# Shaping a minibinder against a fungal acylphosphatase

An arginine at the very end of the target's chain lay at one edge of this site, near a helical stretch offering a tyrosine, a leucine and several basic side chains. The target was an acylphosphatase from leotiomyceta, and the starting design was an 89-residue minibinder.

Target sequence: MAKRLSFRVHGNVQGKSRISVLSPNQFKKKSNLQFRYYTRKKATSYGVTGWVRNTPNNKVEGEAQAEDDVLHKFMKDVESGPSHSTVDKVEKQETDVVDGETGFEVRR

Starting binder: SKEDKKEEILDFMLHKANGHPEFELGIVILVDLFDQIVNEKDKKKKKKLKKKFKKAAKKLIKLLKKEIKNTNSEVAKDVLKKLKKLLKQ

The two are predicted to dock like this:
Amino acid sequence: MAKRLSFRVHGNVQGKSRISVLSPNQFKKKSNLQFRYYTRKKATSYGVTGWVRNTPNNKVEGEAQAEDDVLHKFMKDVESGPSHSTVDKVEKQETDVVDGETGFEVRR
Amino acid sequence: SKEDKKEEILDFMLHKANGHPEFELGIVILVDLFDQIVNEKDKKKKKKLKKKFKKAAKKLIKLLKKEIKNTNSEVAKDVLKKLKKLLKQ
Repeated sequence: MAKRLSFRVHGNVQGKSRISVLSPNQFKKKSNLQFRYYTRKKATSYGVTGWVRNTPNNKVEGEAQAEDDVLHKFMKDVESGPSHSTVDKVEKQETDVVDGETGFEVRR
Repeated sequence: SKEDKKEEILDFMLHKANGHPEFELGIVILVDLFDQIVNEKDKKKKKKLKKKFKKAAKKLIKLLKKEIKNTNSEVAKDVLKKLKKLLKQ
């Protein structure tokens, strides 16, 4: 049975990068972009539908829908994040299933 | 969307430029300007930001071409190919 989660990702943008030519703000811009497309890539690989975006306060939020076991695996990958990211916490809340949703969208 | 395709190209360019801080900095400048363009409501300010984006892109092109000439860098060739695709949109 399909399940839908609303999620919000909190992270510390402390520099894990071995490359330090970027200012903290520039590193944050890079990290946010890479997180959105990492999330989409993972969603596509599992067949998860939904969307992801950055919030005005530089968090990542979205909604994800799949069968419960698949959704659990996807959320574990979100909690891990891409290489060189730091995910402190992922807040999750169950929401109503969206019928007929296809694909996983990156939003602005 | 058109914006999504451009951001996906920018992400791919960052992936290709991994370990090359000289290219990475130029790409992140474009990412920042792209964010400003998409979020800008004022038509006049948006037009000025687009001009800044093109100027920054030309600067990155010069850097990439110099690196190709000097070292035959495959990374620079890859990034340049994607940057040209980005600008064609």

All structures and binding effects here were computed, and none was measured. Each round made replacements in the parent, meaning the best design so far, and was compared with it. At the start, the binder's first helix faced target Lys30, Leu33, Arg36, Tyr37 and Arg108, while its second ran from target Val21 past Lys29 to Arg108.

## 1. L14E

Binder Leu14, in the first helix, rested against target Lys30. Given L14E, predicted binding dropped sharply. No reliable pose emerged. A glutamate might have paired with the lysine, but covering the lysine's hydrocarbon stem was probably worth more.

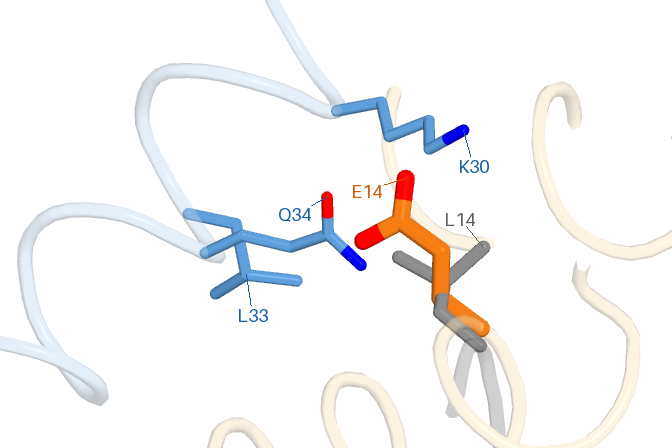
L14E beside target Lys30, Leu33 and Gln34, with the old side chain gray, the new one orange and target residues blue. Each close-up shows one of several predicted models, with close polar atoms joined by dashes; a bond that most other predictions lack is treated as absent in the text.

## 2. V38F

Binder Val38, in the second helix, lay against target Arg108. With V38F introduced, binding was predicted to weaken. Phenylalanine still met Arg108, but binder Asp4 lost its hydrogen bond to target Tyr37 and its salt bridge to Arg40. The larger ring may have nudged the binder out of position.

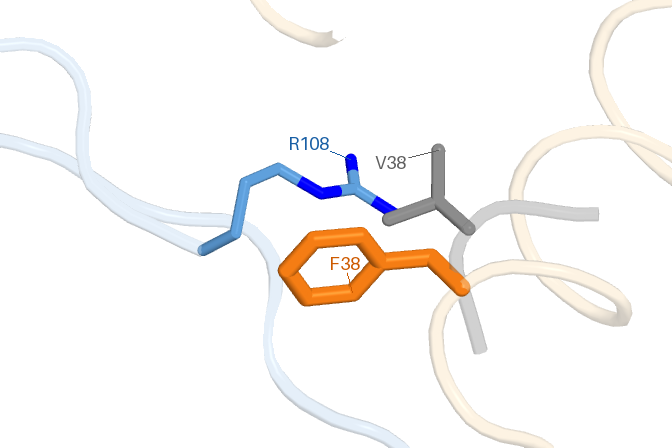
V38F beside target Arg108.

## 3. E24F

Binder Glu24, in the second helix, touched target Leu22 and formed a salt bridge with Lys30. Carrying E24F, the binder was predicted to bind far worse than the parent, and could not be placed with confidence. The ring presumably could not make up for the lost charge pair.

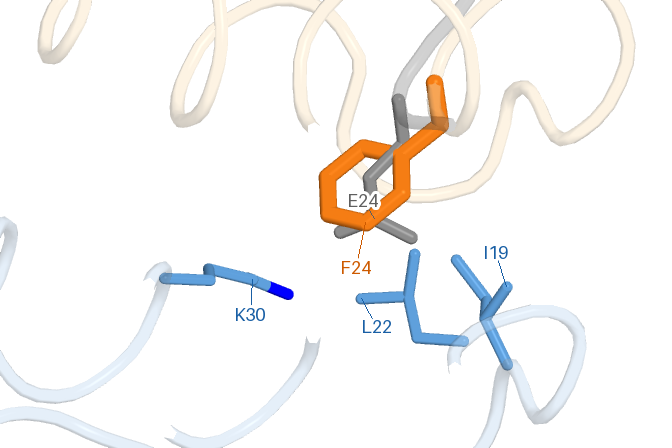
E24F near target Ile19, Leu22 and Lys30.

## 4. E8V+D11S+L25M

Binder Glu8 contacted target Tyr37, Asp11 touched Leu33 and Tyr37, and Leu25 met Leu22. Predicted binding fell steeply with these replacements, leaving the pose uncertain. Removing two acids opposite a basic surface may have hurt, but no single replacement could be blamed.

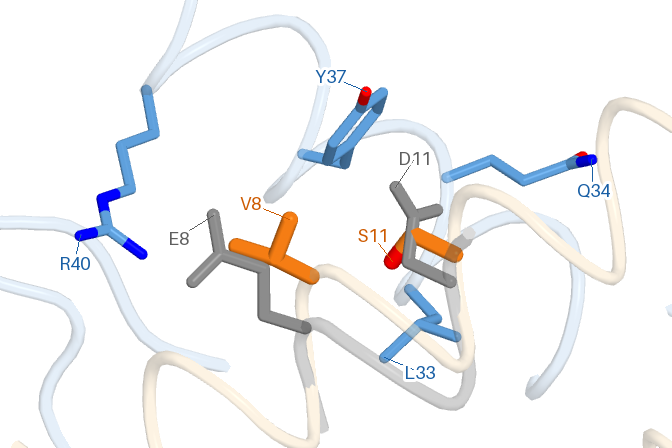
D11S and E8V near target Leu33, Gln34, Tyr37 and Arg40.

## 5. E7Y+E8I+L14T+L25W

Binder Glu7 formed salt bridges with target Arg36 and Arg108 and touched Leu33 and Tyr37. Binder Glu8, Leu14 and Leu25 met target Tyr37, Lys30 and Leu22, respectively. Once this set was introduced, binding was expected to weaken greatly. There was no dependable pose to inspect, though threonine and isoleucine, which branch close to the backbone, might have suited the first helix less well.

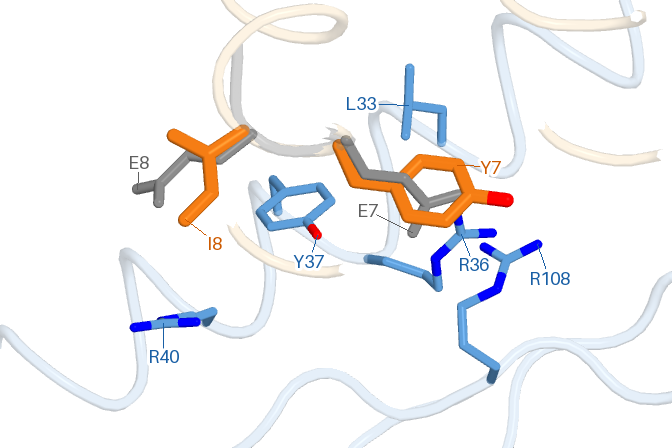
E7Y and E8I near target Leu33, Arg36, Tyr37, Arg40 and Arg108.

## 6. E3D

Binder Glu3, in the loop before the first helix, had no lasting contact with the target. Carrying E3D, the binder was predicted to bind better, and it became the parent.

Asp3 only grazed target Arg108, but other contacts rearranged. Binder Asp11 gained a salt bridge to target Arg36, Glu7 moved from Leu33 onto Arg36, and Leu14 reached Leu33, while Asp4 gave up its bonds to Tyr37 and Arg40. The benefit was probably indirect, through the seating of the first helix.

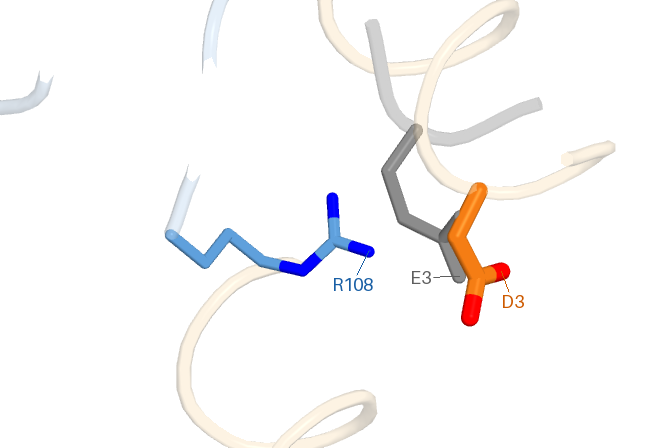
E3D near target Arg108.

## 7. E8R+L25T+D32Q

In the new parent, binder Glu8 paired with target Arg40, Leu25 touched Leu22, and Asp32 brushed Lys29. Given these replacements, modelled binding dropped heavily, and no trustworthy pose was found. Setting an arginine opposite Arg40 could have turned attraction into repulsion, although that change was not isolated.

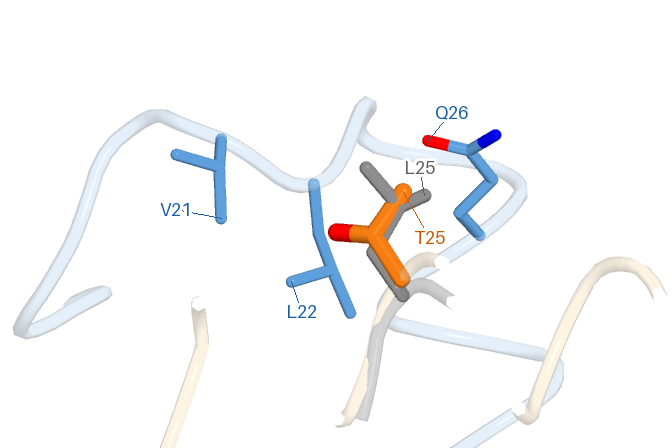
L25T near target Val21, Leu22 and Gln26.

## 8. F12Y+L14K+P21K+V38L

Binder Phe12 lay against target Tyr37, and Leu14 against Lys30, Leu33 and Gln34. In the second helix, binder Pro21 skimmed target Ile19, Val21 and Leu22, and Val38 met Arg108. With this set introduced, binding was predicted to be much weaker, and the placement was unresolved. Adding lysines near an already positive surface was one plausible cost.

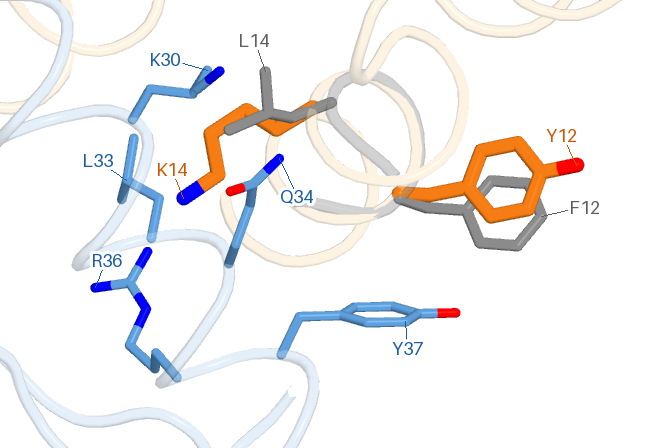
L14K and F12Y near target Lys30, Leu33, Gln34, Arg36 and Tyr37.

## 9. H15I+P21N+E22G+E24Q

Binder His15 touched target Tyr37, Pro21 and Glu22 lightly met Val21, and Glu24 paired with Lys30. Carrying these replacements, the binder fell far below the parent in predicted binding and had no credible pose. Glutamine could not keep the salt bridge and glycine may have loosened the helix, but their effects were inseparable from the rest.

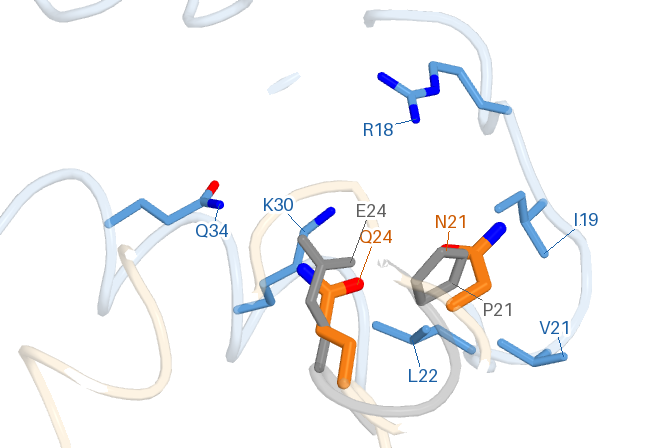
E24Q and P21N near target Arg18, Ile19, Val21, Leu22, Lys30 and Gln34.

## 10. P21G

Binder Pro21, near the start of the second helix, made only glancing contact with target Ile19, Val21 and Leu22. Given P21G, predicted binding dropped sharply. Glycine still brushed Val21, but binder Glu7 and Asp11 lost contacts with target Arg36, and Leu14 left Leu33. So large an effect from so light a contact suggested that proline's rigidity helped position the helices.

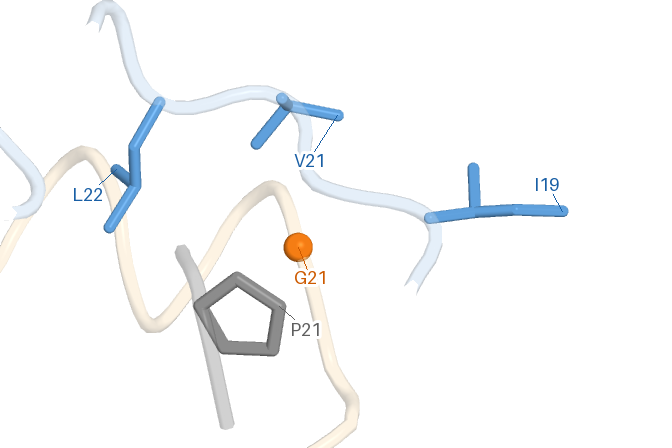
P21G near target Ile19, Val21 and Leu22.

## 11. K6I

Binder Lys6, in the first helix, did not consistently reach the target. With K6I introduced, binding was predicted to weaken. Isoleucine found no partner either. Binder Asp11 traded its salt bridge to target Arg36 for contact with Tyr37, and Leu14 left Leu33, though the contacts did not show why.

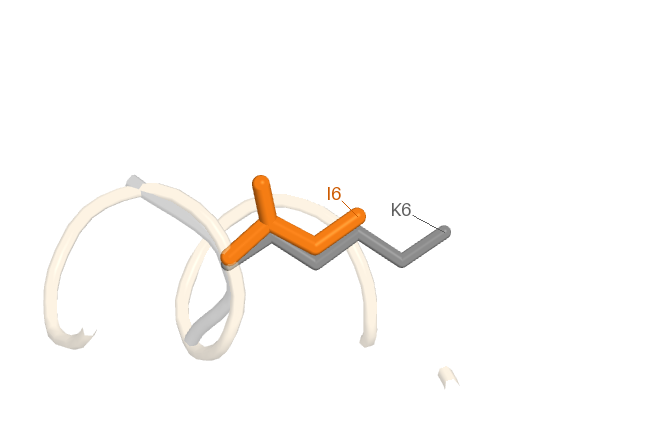
K6I on the binder, with no target residue close enough to be drawn.

## 12. D11L

Binder Asp11 formed a salt bridge with target Arg36. Carrying D11L, the binder was predicted to bind worse than the parent. Leucine settled against target Leu33, Gln34 and Tyr37, but the bridge was gone, binder Leu14 lost Leu33, and His15 lost Tyr37. In this background, the new nonpolar contact apparently did not repay those losses.

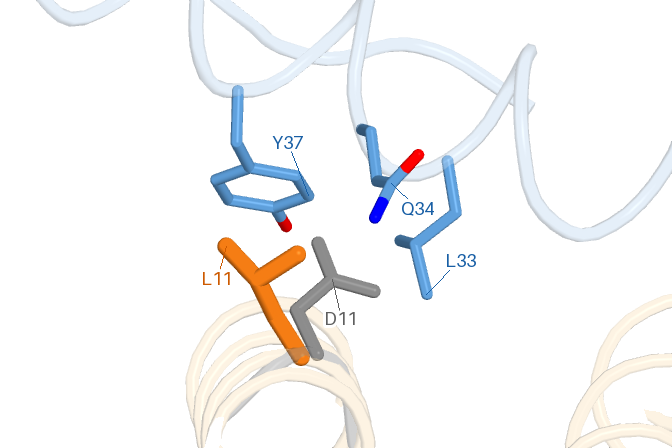
D11L against target Leu33, Gln34 and Tyr37.

## 13. E7D+F12L+H15I+P21R

Binder Glu7 bridged target Arg36 and Arg108, Phe12 and His15 touched Tyr37, and Pro21 skimmed the loop around Val21. Computed binding fell steeply with this set. Asp7 kept only the bridge to Arg108, while Leu12 and Ile15 still met Tyr37 and Arg21 lay against Val21. Given round 10, losing the proline was a reasonable suspect.

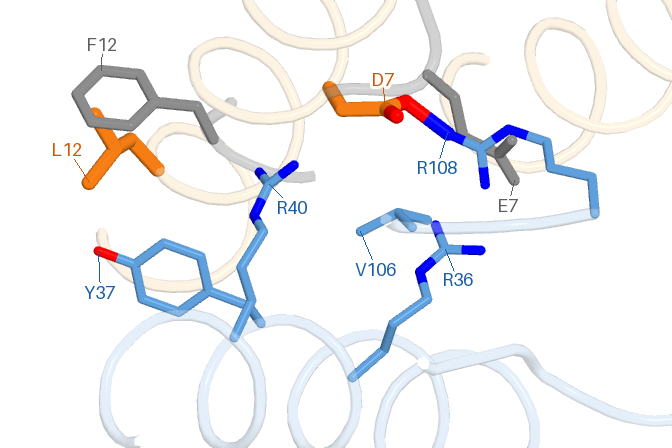
E7D and F12L near target Arg36, Tyr37, Arg40, Val106 and Arg108.

## 14. E8F+D11L+L14Y+F34I

Binder Glu8 and Asp11 paired with target Arg40 and Arg36, respectively. Binder Leu14 contacted target Lys30, Leu33 and Gln34, and Phe34 grazed Arg108. Once these replacements were introduced, binding was expected to weaken greatly, and the pose could not be settled. Removing both charge pairs while crowding position 14 may have been too much.

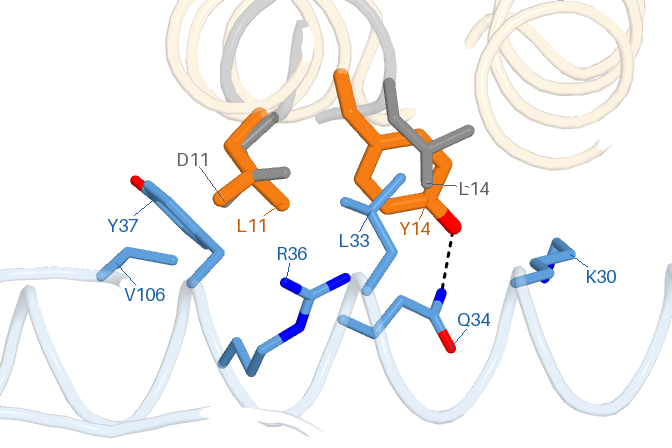
L14Y and D11L near target Lys30, Leu33, Gln34, Arg36, Tyr37 and Val106.

## 15. E7D+D11Y+N18E+F34D

Binder Glu7 bridged target Arg36 and Arg108, and Asp11 also paired with Arg36. Binder Asn18, in a loop, hydrogen-bonded to target Gln34, and Phe34, in the second helix, brushed Arg108. Carrying this set, the binder was predicted to bind better, and it became the parent.

The pose shifted. Asp7 held both salt bridges and touched target Leu33 and Val106, Tyr11 lay against Gln34 and Tyr37, and Asp34 paired with Arg108. Glu18 made no steady contact, while binder Asp4 gained a hydrogen bond to the backbone of target Val106. An aromatic neighbor for Tyr37 and another acid for Arg108 both made chemical sense, but the gain belonged to the set.

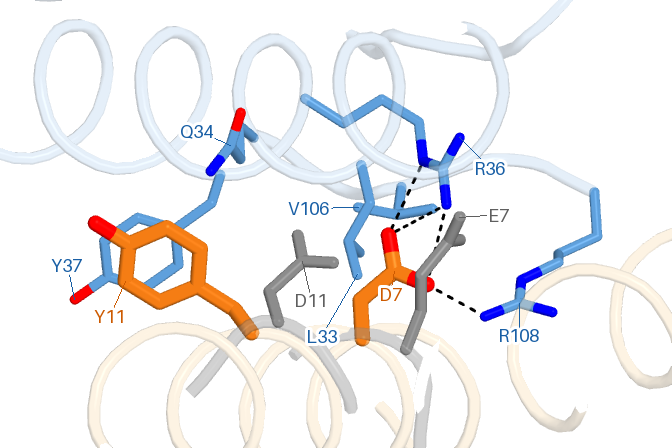
E7D and D11Y near target Leu33, Gln34, Arg36, Tyr37, Val106 and Arg108.

## 16. D4E+K6I+D7I

Binder Asp4 touched target Arg40 and Glu105 and bonded to the Val106 backbone. Binder Lys6 had no steady partner, and Asp7 bridged target Arg36 and Arg108 beside Leu33 and Val106. Given these replacements, predicted binding rose, and the variant became the parent.

Glu4 lost steady contact, but Ile7 nestled against target Leu33, Val106 and Arg108, Ile6 met Arg108, and binder Tyr11 reached Leu33. Covering this largely nonpolar patch may have outweighed the lost salt bridges. K6I had been unfavorable alone in round 11, so its effect may have depended on the new pose or its neighbors.

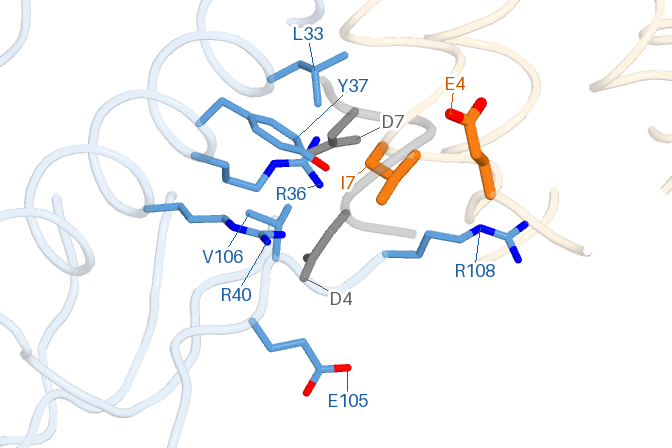
D7I and D4E near target Leu33, Arg36, Tyr37, Arg40, Glu105, Val106 and Arg108.

## 17. L25K

Binder Leu25 rested against target Leu22. With L25K introduced, binding was predicted to stay about the same, and the parent was kept. Lysine also touched Leu22, probably using its hydrocarbon stem while leaving its charge in water.

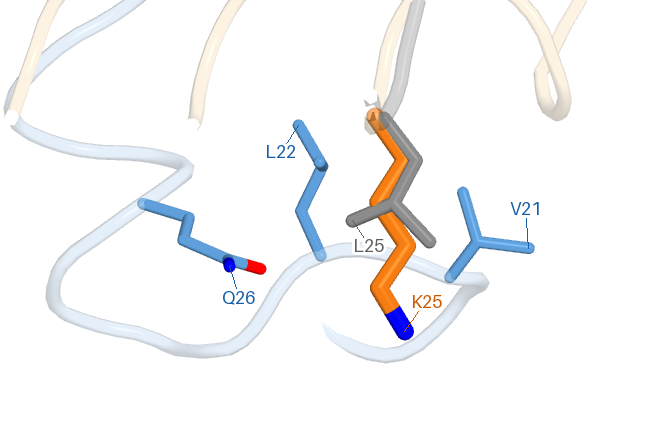
L25K near target Val21, Leu22 and Gln26.

## What this target wants from a binder

The best design came from round 16 and differed from the start by E3D+D4E+K6I+E7I+D11Y+N18E+F34D. Its interface was modelled with confidence, and its predicted binding was far better than the starting design's.

Final binder: SKDEKIIEILYFMLHKAEGHPEFELGIVILVDLDDQIVNEKDKKKKKKLKKKFKKAAKKLIKLLKKEIKNTNSEVAKDVLKKLKKLLKQ

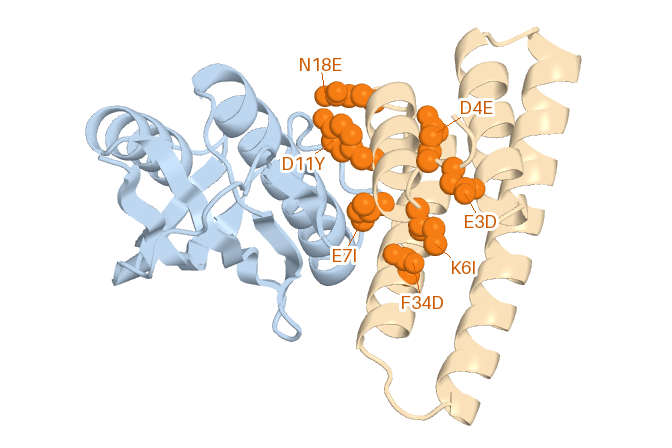
The final complex, with the target pale blue, the binder pale orange and side chains that differ from the start shown as orange spheres.

On the binder's first helix, the predictions favored nonpolar or aromatic cover: Ile6 and Ile7 around target Leu33, Val106 and Arg108, Tyr11 against Leu33 and Tyr37, and Leu14 on Lys30. The first three entered the best design in combinations, so their individual worth remained uncertain.

On the second helix, they favored acids facing the target's positive charges, with Glu24 at Lys30, Asp34 at Arg108 and the untested Asp35 at Lys29. They also favored rigid Pro21 and compact Val38, whereas position 25 accepted leucine or lysine. Away from the main contacts, aspartate was preferred to glutamate at position 3.

The clearest things to avoid were an acid at binder position 14, glycine at 21, and phenylalanine at 24 or 38. Simply adding hydrophobic side chains did not help, as K6I and D11L showed when tried alone. The predictions favored placing them where they covered the target's nonpolar surface while nearby acids met its lysines and terminal arginine.